# Minibinder designs against a Physalacriaceae gamma-glutamylcyclotransferase

The target is a gamma-glutamylcyclotransferase from Physalacriaceae.

Target sequence: MTEIATFYFAYGSNLWREQMNLRCPENNFLGVGLLKEWRWFINKRGYANVVPSKEAGDDVYGFLYKINTKDEDVLDVYEGVPTSYQKKILPVTLLRTDGKDDKIIHCLVYVDTERVLDSIPKDEYIERMNKGITDAVKEGVPKDYIDKYLRQYIPDEH

Starting binder sequence: GSARLERRSREALDAFSDPFEARAALFAVAYAIRALRSRGDSRRKYRRYFRKQLRYASRVLDPSNPAARRLLRELRQQ

The two are predicted to dock like this:
Amino acid sequence: MTEIATFYFAYGSNLWREQMNLRCPENNFLGVGLLKEWRWFINKRGYANVVPSKEAGDDVYGFLYKINTKDEDVLDVYEGVPTSYQKKILPVTLLRTDGKDDKIIHCLVYVDTERVLDSIPKDEYIERMNKGITDAVKEGVPKDYIDKYLRQYIPDEH
Amino acid sequence: GSARLERRSREALDAFSDPFEARAALFAVAYAIRALRSRGDSRRKYRRYFRKQLRYASRVLDPSNPAARRLLRELRQQ
């Protein structure tokens, strides 16, 4: 079987591996990635977004997945393409834990280029993001990143 | 009640020049108001979110800003 594969960088609720497995059943989790010189926030729709940032230290941690065309089509529906989010191909650094050098991979990233002002998250999104944060910390996303960028928007549910 | 808090928060938001402070204040107030307007499990949820965001706002708001001091006093009484 030969099919075209896409590398996908998730920074929102698809950090929750269970949700990602339901949406994209043939995904292959590659590890933690770093989208450098971008800033995480909650947009006016109440969902995660990223914008370019020149501020020192502004980077976005997330998960890299390898997905096939079928899974990408399903994901485009969940992301409301093109109205809610637009697709971009951006360089993402795959952070290696096996002693090998980090790699830059050109990944699909869903970005809302129209709603760049921040807002309070949707209630249901808070629950999904907290599950995603649990998975992100387990996979090695730094707690300092979570505390600095995500927790100003996403209350901890403990 | 919630109308007084809403009015006081609007006045305070006009006094913040730092968008980071404004955001922290806005979110704490928003959850306080939602808690006041909710019952049962929803009220308990919004009370929890409020406490978390109040703690966060207490760390980031500038205590030398009179508007921040007034708002924090009001929120701590909720």

All structures and effects on binding described here come from calculation, not experiment.

Design 1. Mutating binder Asp41 to Arg and Tyr46 to Trp is predicted to be highly advantageous. In helix 3, Tyr46 lies against the target's Asp123 and hydrogen bonds to it. Trp gives up that bond but also reaches target Ile120 and Ile126, suggesting that the larger ring covers a hydrophobic patch better. Neither residue at position 41 holds a lasting contact with the target, though the charge reversal could still contribute. Both mutations carry forward, making this the parent for what follows.

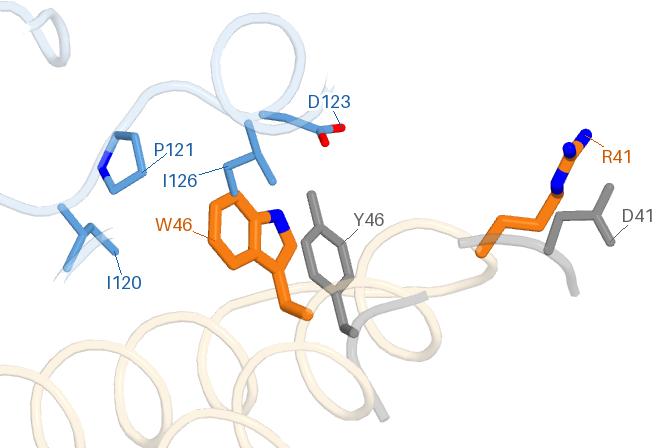
Binder Tyr46 to Trp and Asp41 to Arg near target Ile120, Asp123 and Ile126, with old side chains gray, new ones orange and target residues blue. Dashes in these pictures mark polar contacts in a single prediction; the discussion ignores those that don't recur across predictions.

Design 2. Binder Phe27 to Leu with Tyr49 to Met is strongly disfavored by the calculation. In helix 2, Leu27 keeps target Tyr153 and adds Gln152, but leaves Asp118, Ser119 and Ile120. In helix 3, Met49 retains only target Pro155, losing the tyrosine's contact with Ile126 and its hydrogen bonds to Asp123 and Glu157, which a side chain without a donor cannot replace. This pair alone cannot show which mutation is responsible, and the parent stays.

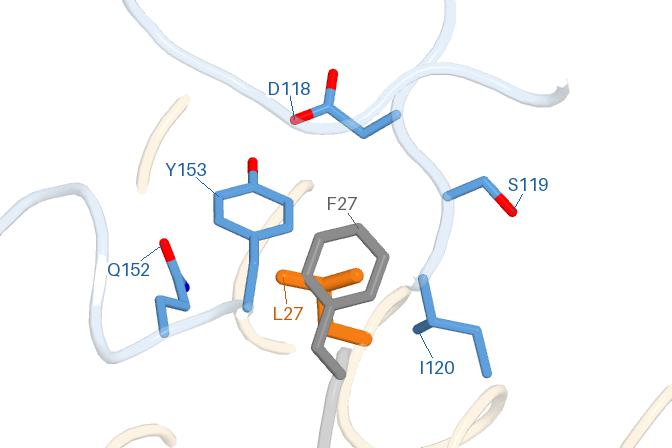
Binder Phe27 to Leu, with target Asp118, Ser119, Ile120, Gln152 and Tyr153.

Design 3. Changing binder Pro19 to Val and Phe20 to Met is predicted to be very damaging. Pro19 only grazes target Glu55, and Val makes no persistent contact. Phe20 rests against target Lys148 and Gln152, whereas Met reaches only Lys148. A flexible chain may cover these long side chains less well than a flat ring, although removing proline could also alter helix 2. Neither mutation is kept.

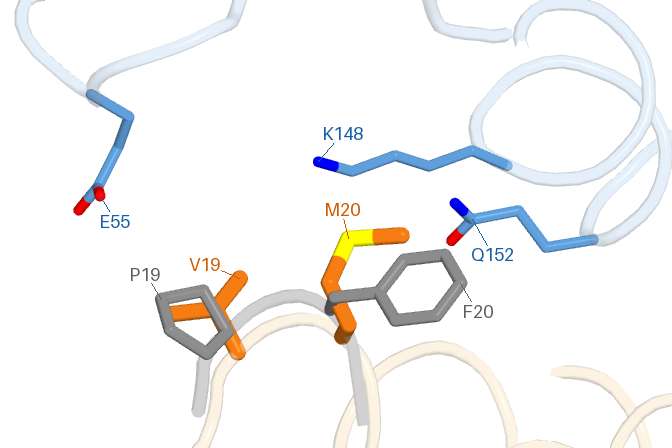
Binder Phe20 to Met and Pro19 to Val, with target Glu55, Lys148 and Gln152.

Design 4. Binder Lys52 to Arg is predicted to be tolerated, with no real gain. Both side chains touch target Pro155 and hydrogen bond to the backbone of Asp156, while Arg leans toward Glu157. Either long, positive residue appears to suit this acidic end of the target, and the parent keeps Lys.

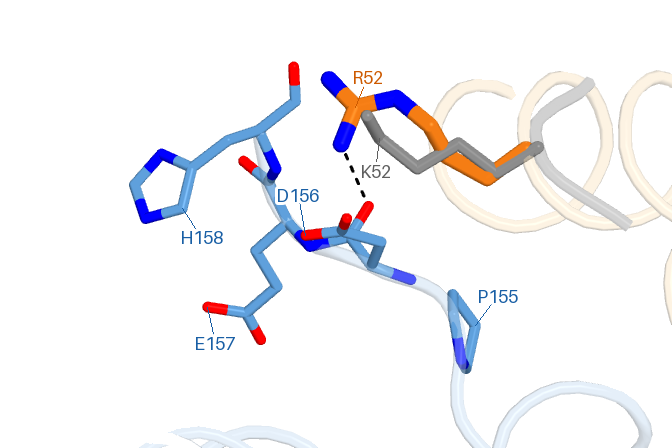
Binder Lys52 to Arg, beside target Pro155, Asp156, Glu157 and His158.

Design 5. The calculation favors binder Ala24 to Val together with Tyr31 to Phe. Val24 turns a marginal approach to target Gln152 into proper packing. Phe31 loses the tyrosine's hydrogen bond to the backbone of target Tyr153, but keeps Ile120 and Pro155 and adds Pro121, nonpolar neighbors that suit a plain ring. Binder Pro19 also settles against target Glu55, which now forms a salt bridge with binder Arg23. Closer packing plausibly explains the gain, though the mutations cannot be credited separately. This becomes the parent.

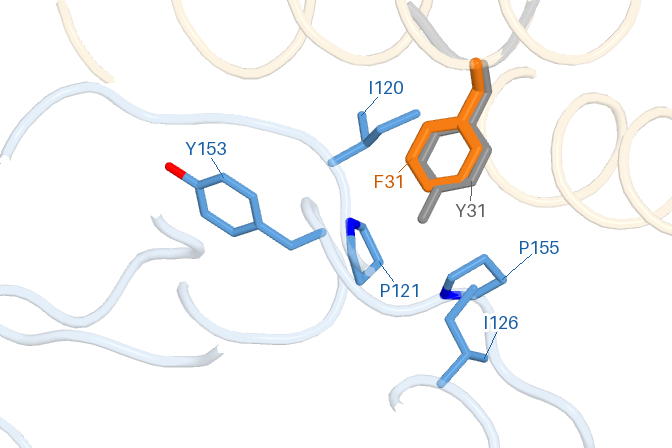
Binder Tyr31 to Phe, among target Ile120, Pro121, Tyr153 and Pro155.

Design 6. Binder Phe31 to Thr plus Tyr56 to Arg is predicted to be severely damaging. The calculation finds no reliable placement for the binder, so only the old contacts can be read. Phe31 covers target Ile120, Pro121 and Pro155. Tyr56, in helix 3, lies along target Asp147, Arg151 and Gln152 and hydrogen bonds to the backbone of Asp147 and Lys148. Removing both rings probably strips support from separate parts of the interface. The parent is unchanged.

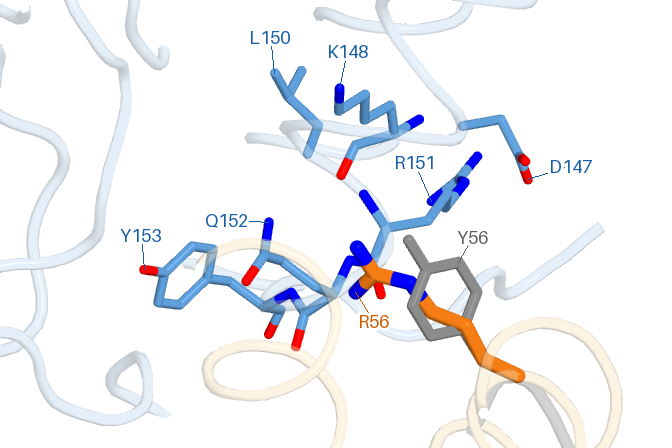
Binder Tyr56 to Arg, with the variant laid onto the parent's pose near target Asp147, Lys148, Arg151 and Gln152.

Design 7. With binder Pro19 to Arg and Tyr56 to Thr, the calculation strongly disfavors the design. Again the binding pose is too uncertain to interpret. Thr has a hydroxyl but is probably too short to reach the target backbone at Asp147 and Lys148 as Tyr56 does. The shared loss of Tyr56 in this design and the last points to that residue, though replacing Pro19, which touches target Glu55, may also cost something. Both mutations are dropped.

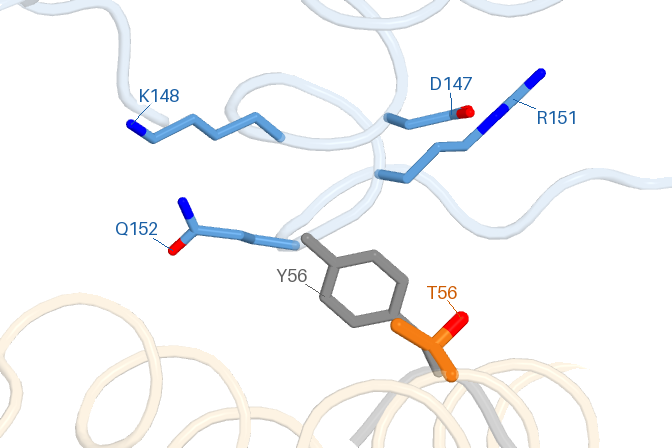
Binder Tyr56 to Thr, with target Asp147, Lys148, Arg151 and Gln152.

Design 8. Mutating binder Val24 to Arg and Arg59 to Lys is predicted to be highly damaging. Arg24 trades the valine's close fit on target Gln152 for glancing contact with it and Lys148, and binder Pro19 and Phe20 lose their packing. A bulky positive residue near the target's lysine may push this end of helix 2 away. Lys59 keeps its charge but lacks the arginine's salt bridge to target Asp147. The parent stands.

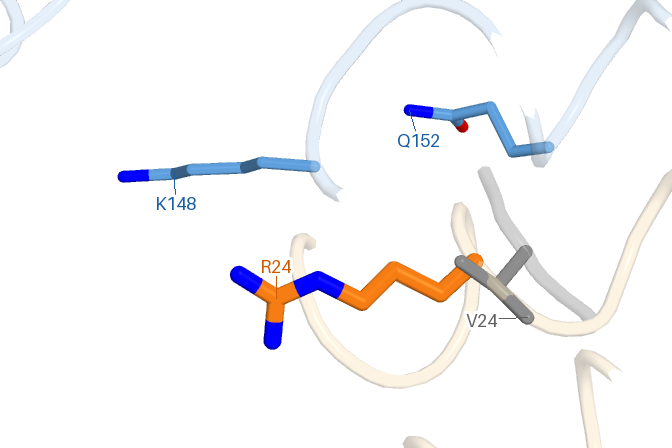
Binder Val24 to Arg, near target Lys148 and Gln152.

Design 9. Binder Phe20 to Tyr with Arg34 to Ile is disfavored by the calculation. Tyr20 still meets target Lys148 and Gln152, and Ile34 still meets Ile120, so these contacts do not explain the result. Elsewhere, binder Pro19 and Arg23 lose target Glu55 and binder Val24 loses Gln152, while binder Arg23 gains a hydrogen bond to Gln152 and Ala30 reaches Ile120. Helix 2 may sit a little differently. Neither mutation carries forward.

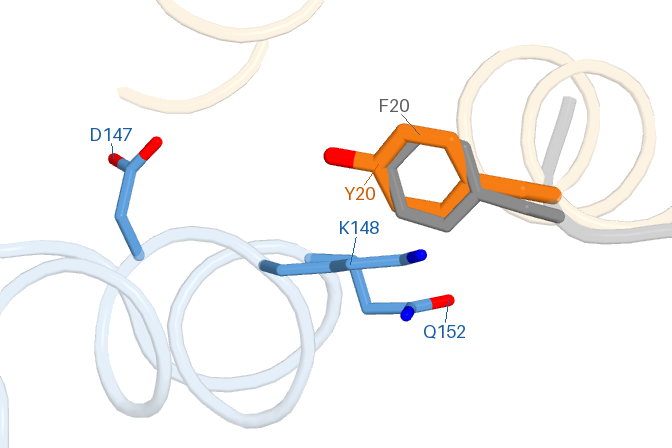
Binder Phe20 to Tyr, with target Asp147, Lys148 and Gln152.

Design 10. On its own, binder Phe27 to Leu is predicted to be advantageous. Leu keeps target Ser119 and Tyr153 and exchanges Asp118 for Gln152, so a smaller, branched side chain seems to fit well between this loop and helix of the target. That casts suspicion on Tyr49 to Met in design 2, although that parent also differed at binder positions 24 and 31. Leu27 joins the parent.

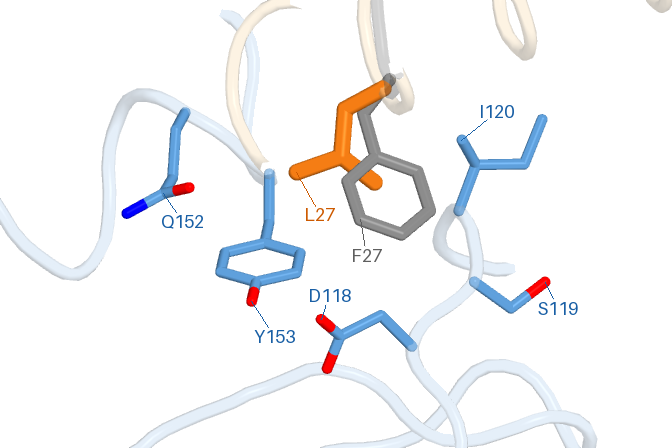
Binder Phe27 to Leu, amid target Asp118, Ser119, Ile120, Gln152 and Tyr153.

Design 11. For binder Lys45 to Arg, the predicted effect is neutral. Both residues lie against target Asp123 and form a salt bridge with it, and binder Tyr49 gains some packing there. The positive charge probably matters more than the group carrying it. Lys45 stays.

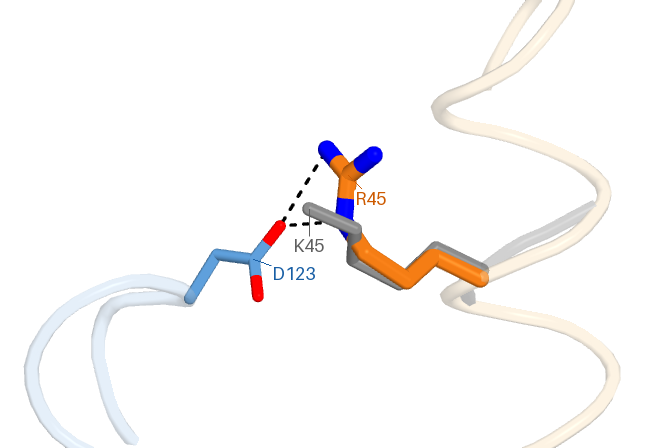
Binder Lys45 to Arg, next to target Asp123.

Design 12. The calculation heavily disfavors binder Phe20 to Trp combined with Tyr49 to Gln. Trp20 loses target Lys148 and only brushes Gln152. Gln49 keeps target Pro155 but gives up Ile126 and the hydrogen bond to Asp123, bonding instead to the backbone of Arg151 and Gln152. The whole binder shifts, with its Phe31 moving from target Pro155 to Tyr153. The new hydrogen bonds apparently cannot make up for the lost fit, and the pair is discarded.

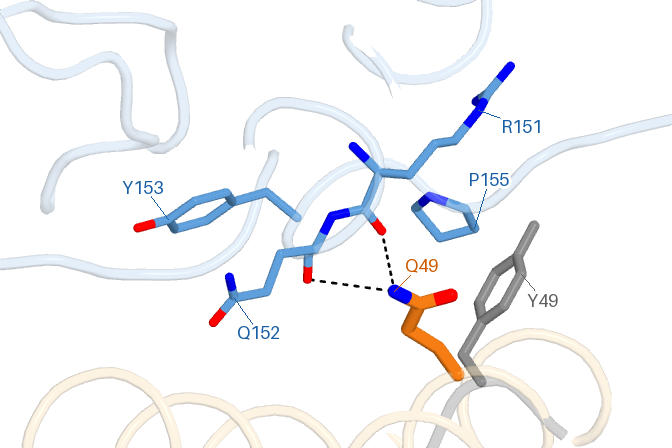
Binder Tyr49 to Gln, with the parent laid onto the new pose near target Arg151, Gln152, Tyr153 and Pro155.

Design 13. Binder Ala28 to Val with Lys52 to Arg is predicted to be tolerated, without benefit. Position 28 stays out of regular contact with the target either way. Arg52 preserves the lysine's interactions with target Pro155 and Asp156 and also touches Glu157, to no evident effect. The parent remains as it is.

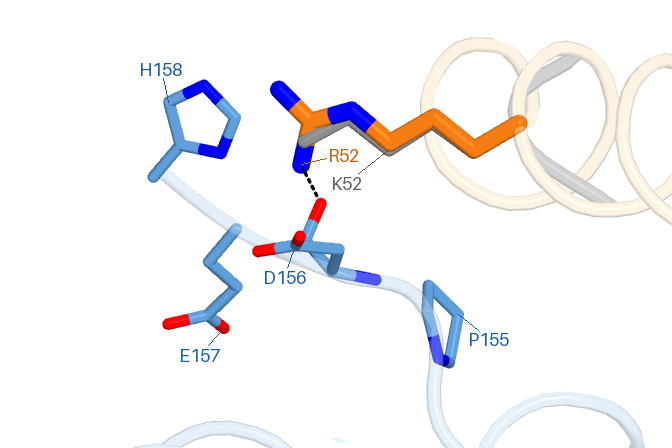
Binder Lys52 to Arg, with target Pro155, Asp156, Glu157 and His158.

Design 14. Replacing binder Phe20 with Gln and Tyr56 with Asn is predicted to be damaging. Gln20 hydrogen bonds to the backbone of target Lys148 but loses the ring's packing. Asn56 scarcely reaches target Gln152 and makes none of the tyrosine's backbone bonds. Binder Arg59 also loses its salt bridge to target Asp147, while binder Lys52 gains one to Asp156. Smaller polar residues seem to cover this target helix poorly, and neither is kept.

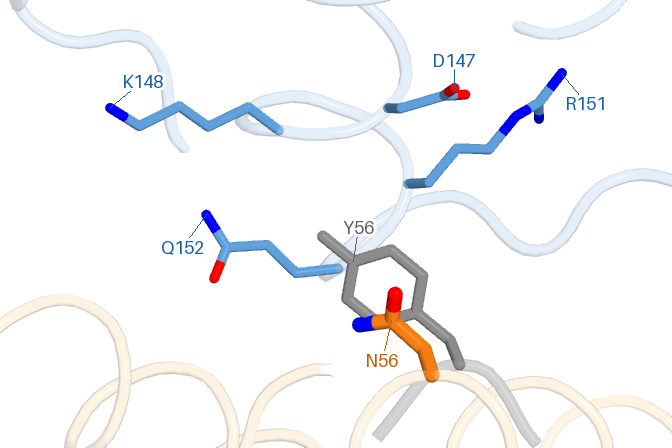
Binder Tyr56 to Asn, near target Asp147, Lys148, Arg151 and Gln152.

Design 15. Binder Lys52 to Arg, alone on the current parent, makes no appreciable difference to the prediction. Contacts with target Pro155 and Asp156 persist, including the backbone hydrogen bond. As in designs 4 and 13, the two residues look interchangeable, and Lys stays.

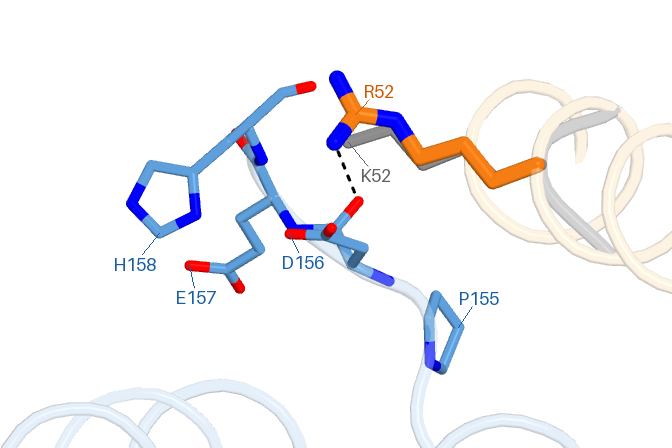
Binder Lys52 to Arg, alongside target Pro155, Asp156, Glu157 and His158.

Design 16. Binder Leu27 to Met plus Arg34 to Tyr is predicted to be tolerated, about level with the parent. Met27 keeps target Ser119 and Tyr153 and trades Gln152 for Ile120. Tyr34 rests on target Ile120 as Arg does, suggesting that charge is not essential there, although opposing effects of the two mutations could cancel. Neither is adopted.

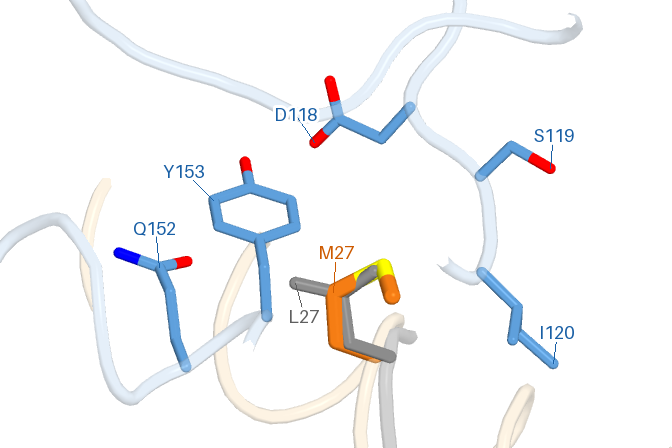
Binder Leu27 to Met, with target Ser119, Ile120, Gln152 and Tyr153.

Design 17. The calculation is indifferent to binder Ser2 to Ala. This position, at the start of helix 1, has no sustained contact with the target before or after the mutation, so the parent keeps Ser.

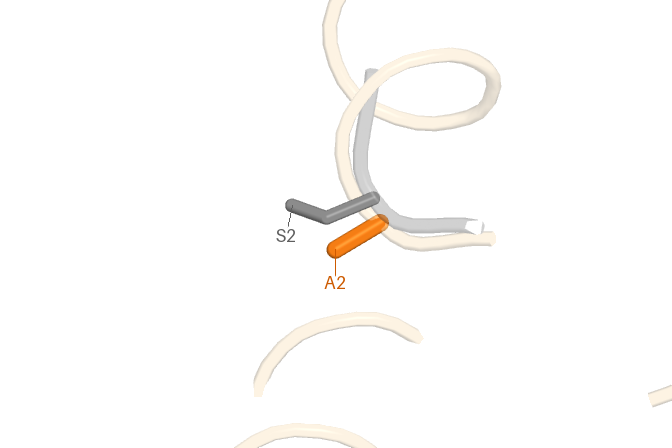
Binder Ser2 to Ala, with no target residue near enough to be drawn.

The best overall is design 10, which combines Ala24 to Val, Phe27 to Leu, Tyr31 to Phe, Asp41 to Arg and Tyr46 to Trp. The calculation favors it strongly over the starting binder and models its interface with confidence.

Final binder sequence: GSARLERRSREALDAFSDPFEARVALLAVAFAIRALRSRGRSRRKWRRYFRKQLRYASRVLDPSNPAARRLLRELRQQ

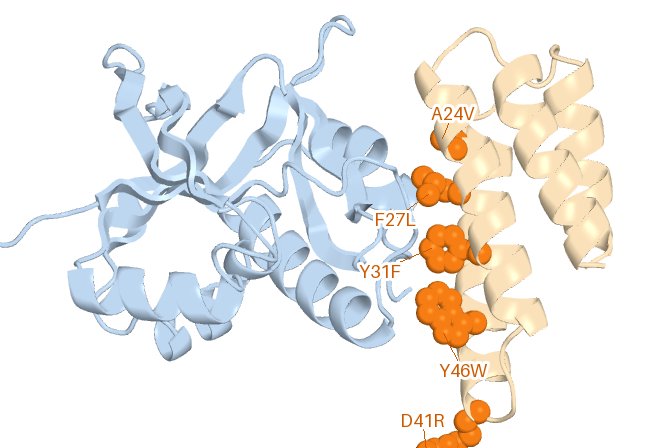
The final complex, with the target pale blue, the binder pale orange and side chains that differ from the start as orange spheres.

The predictions favor a binder whose helices 2 and 3 cover the target's Ile120, Pro121, Ile126 and Pro155 with aromatic rings: Phe31, Trp46 and Tyr49, the last also hydrogen bonding to target Asp123. Along the target helix from Asp147 to Tyr153, they favor binder Phe20, a compact nonpolar Val24, an aliphatic Leu27 and Tyr56, which combines packing with backbone hydrogen bonds. Binder Gln53 also bonds to this backbone, but is never varied.

Around this core, the favored design sets positive side chains against the target's acids. Lys or Arg serves at binder position 45 for Asp123 and at 52 for Asp156, while binder Arg59 pairs with Asp147 and Arg23 with Glu55.

The calculation disfavors every design that replaces binder Pro19, Phe20, Tyr49 or Tyr56, and the one with Arg24 and Lys59. All of these are paired mutations, so individual blame is uncertain. The clearest thing to avoid is trading the interface's tyrosines for smaller or more flexible side chains, even ones that offer new hydrogen bonds.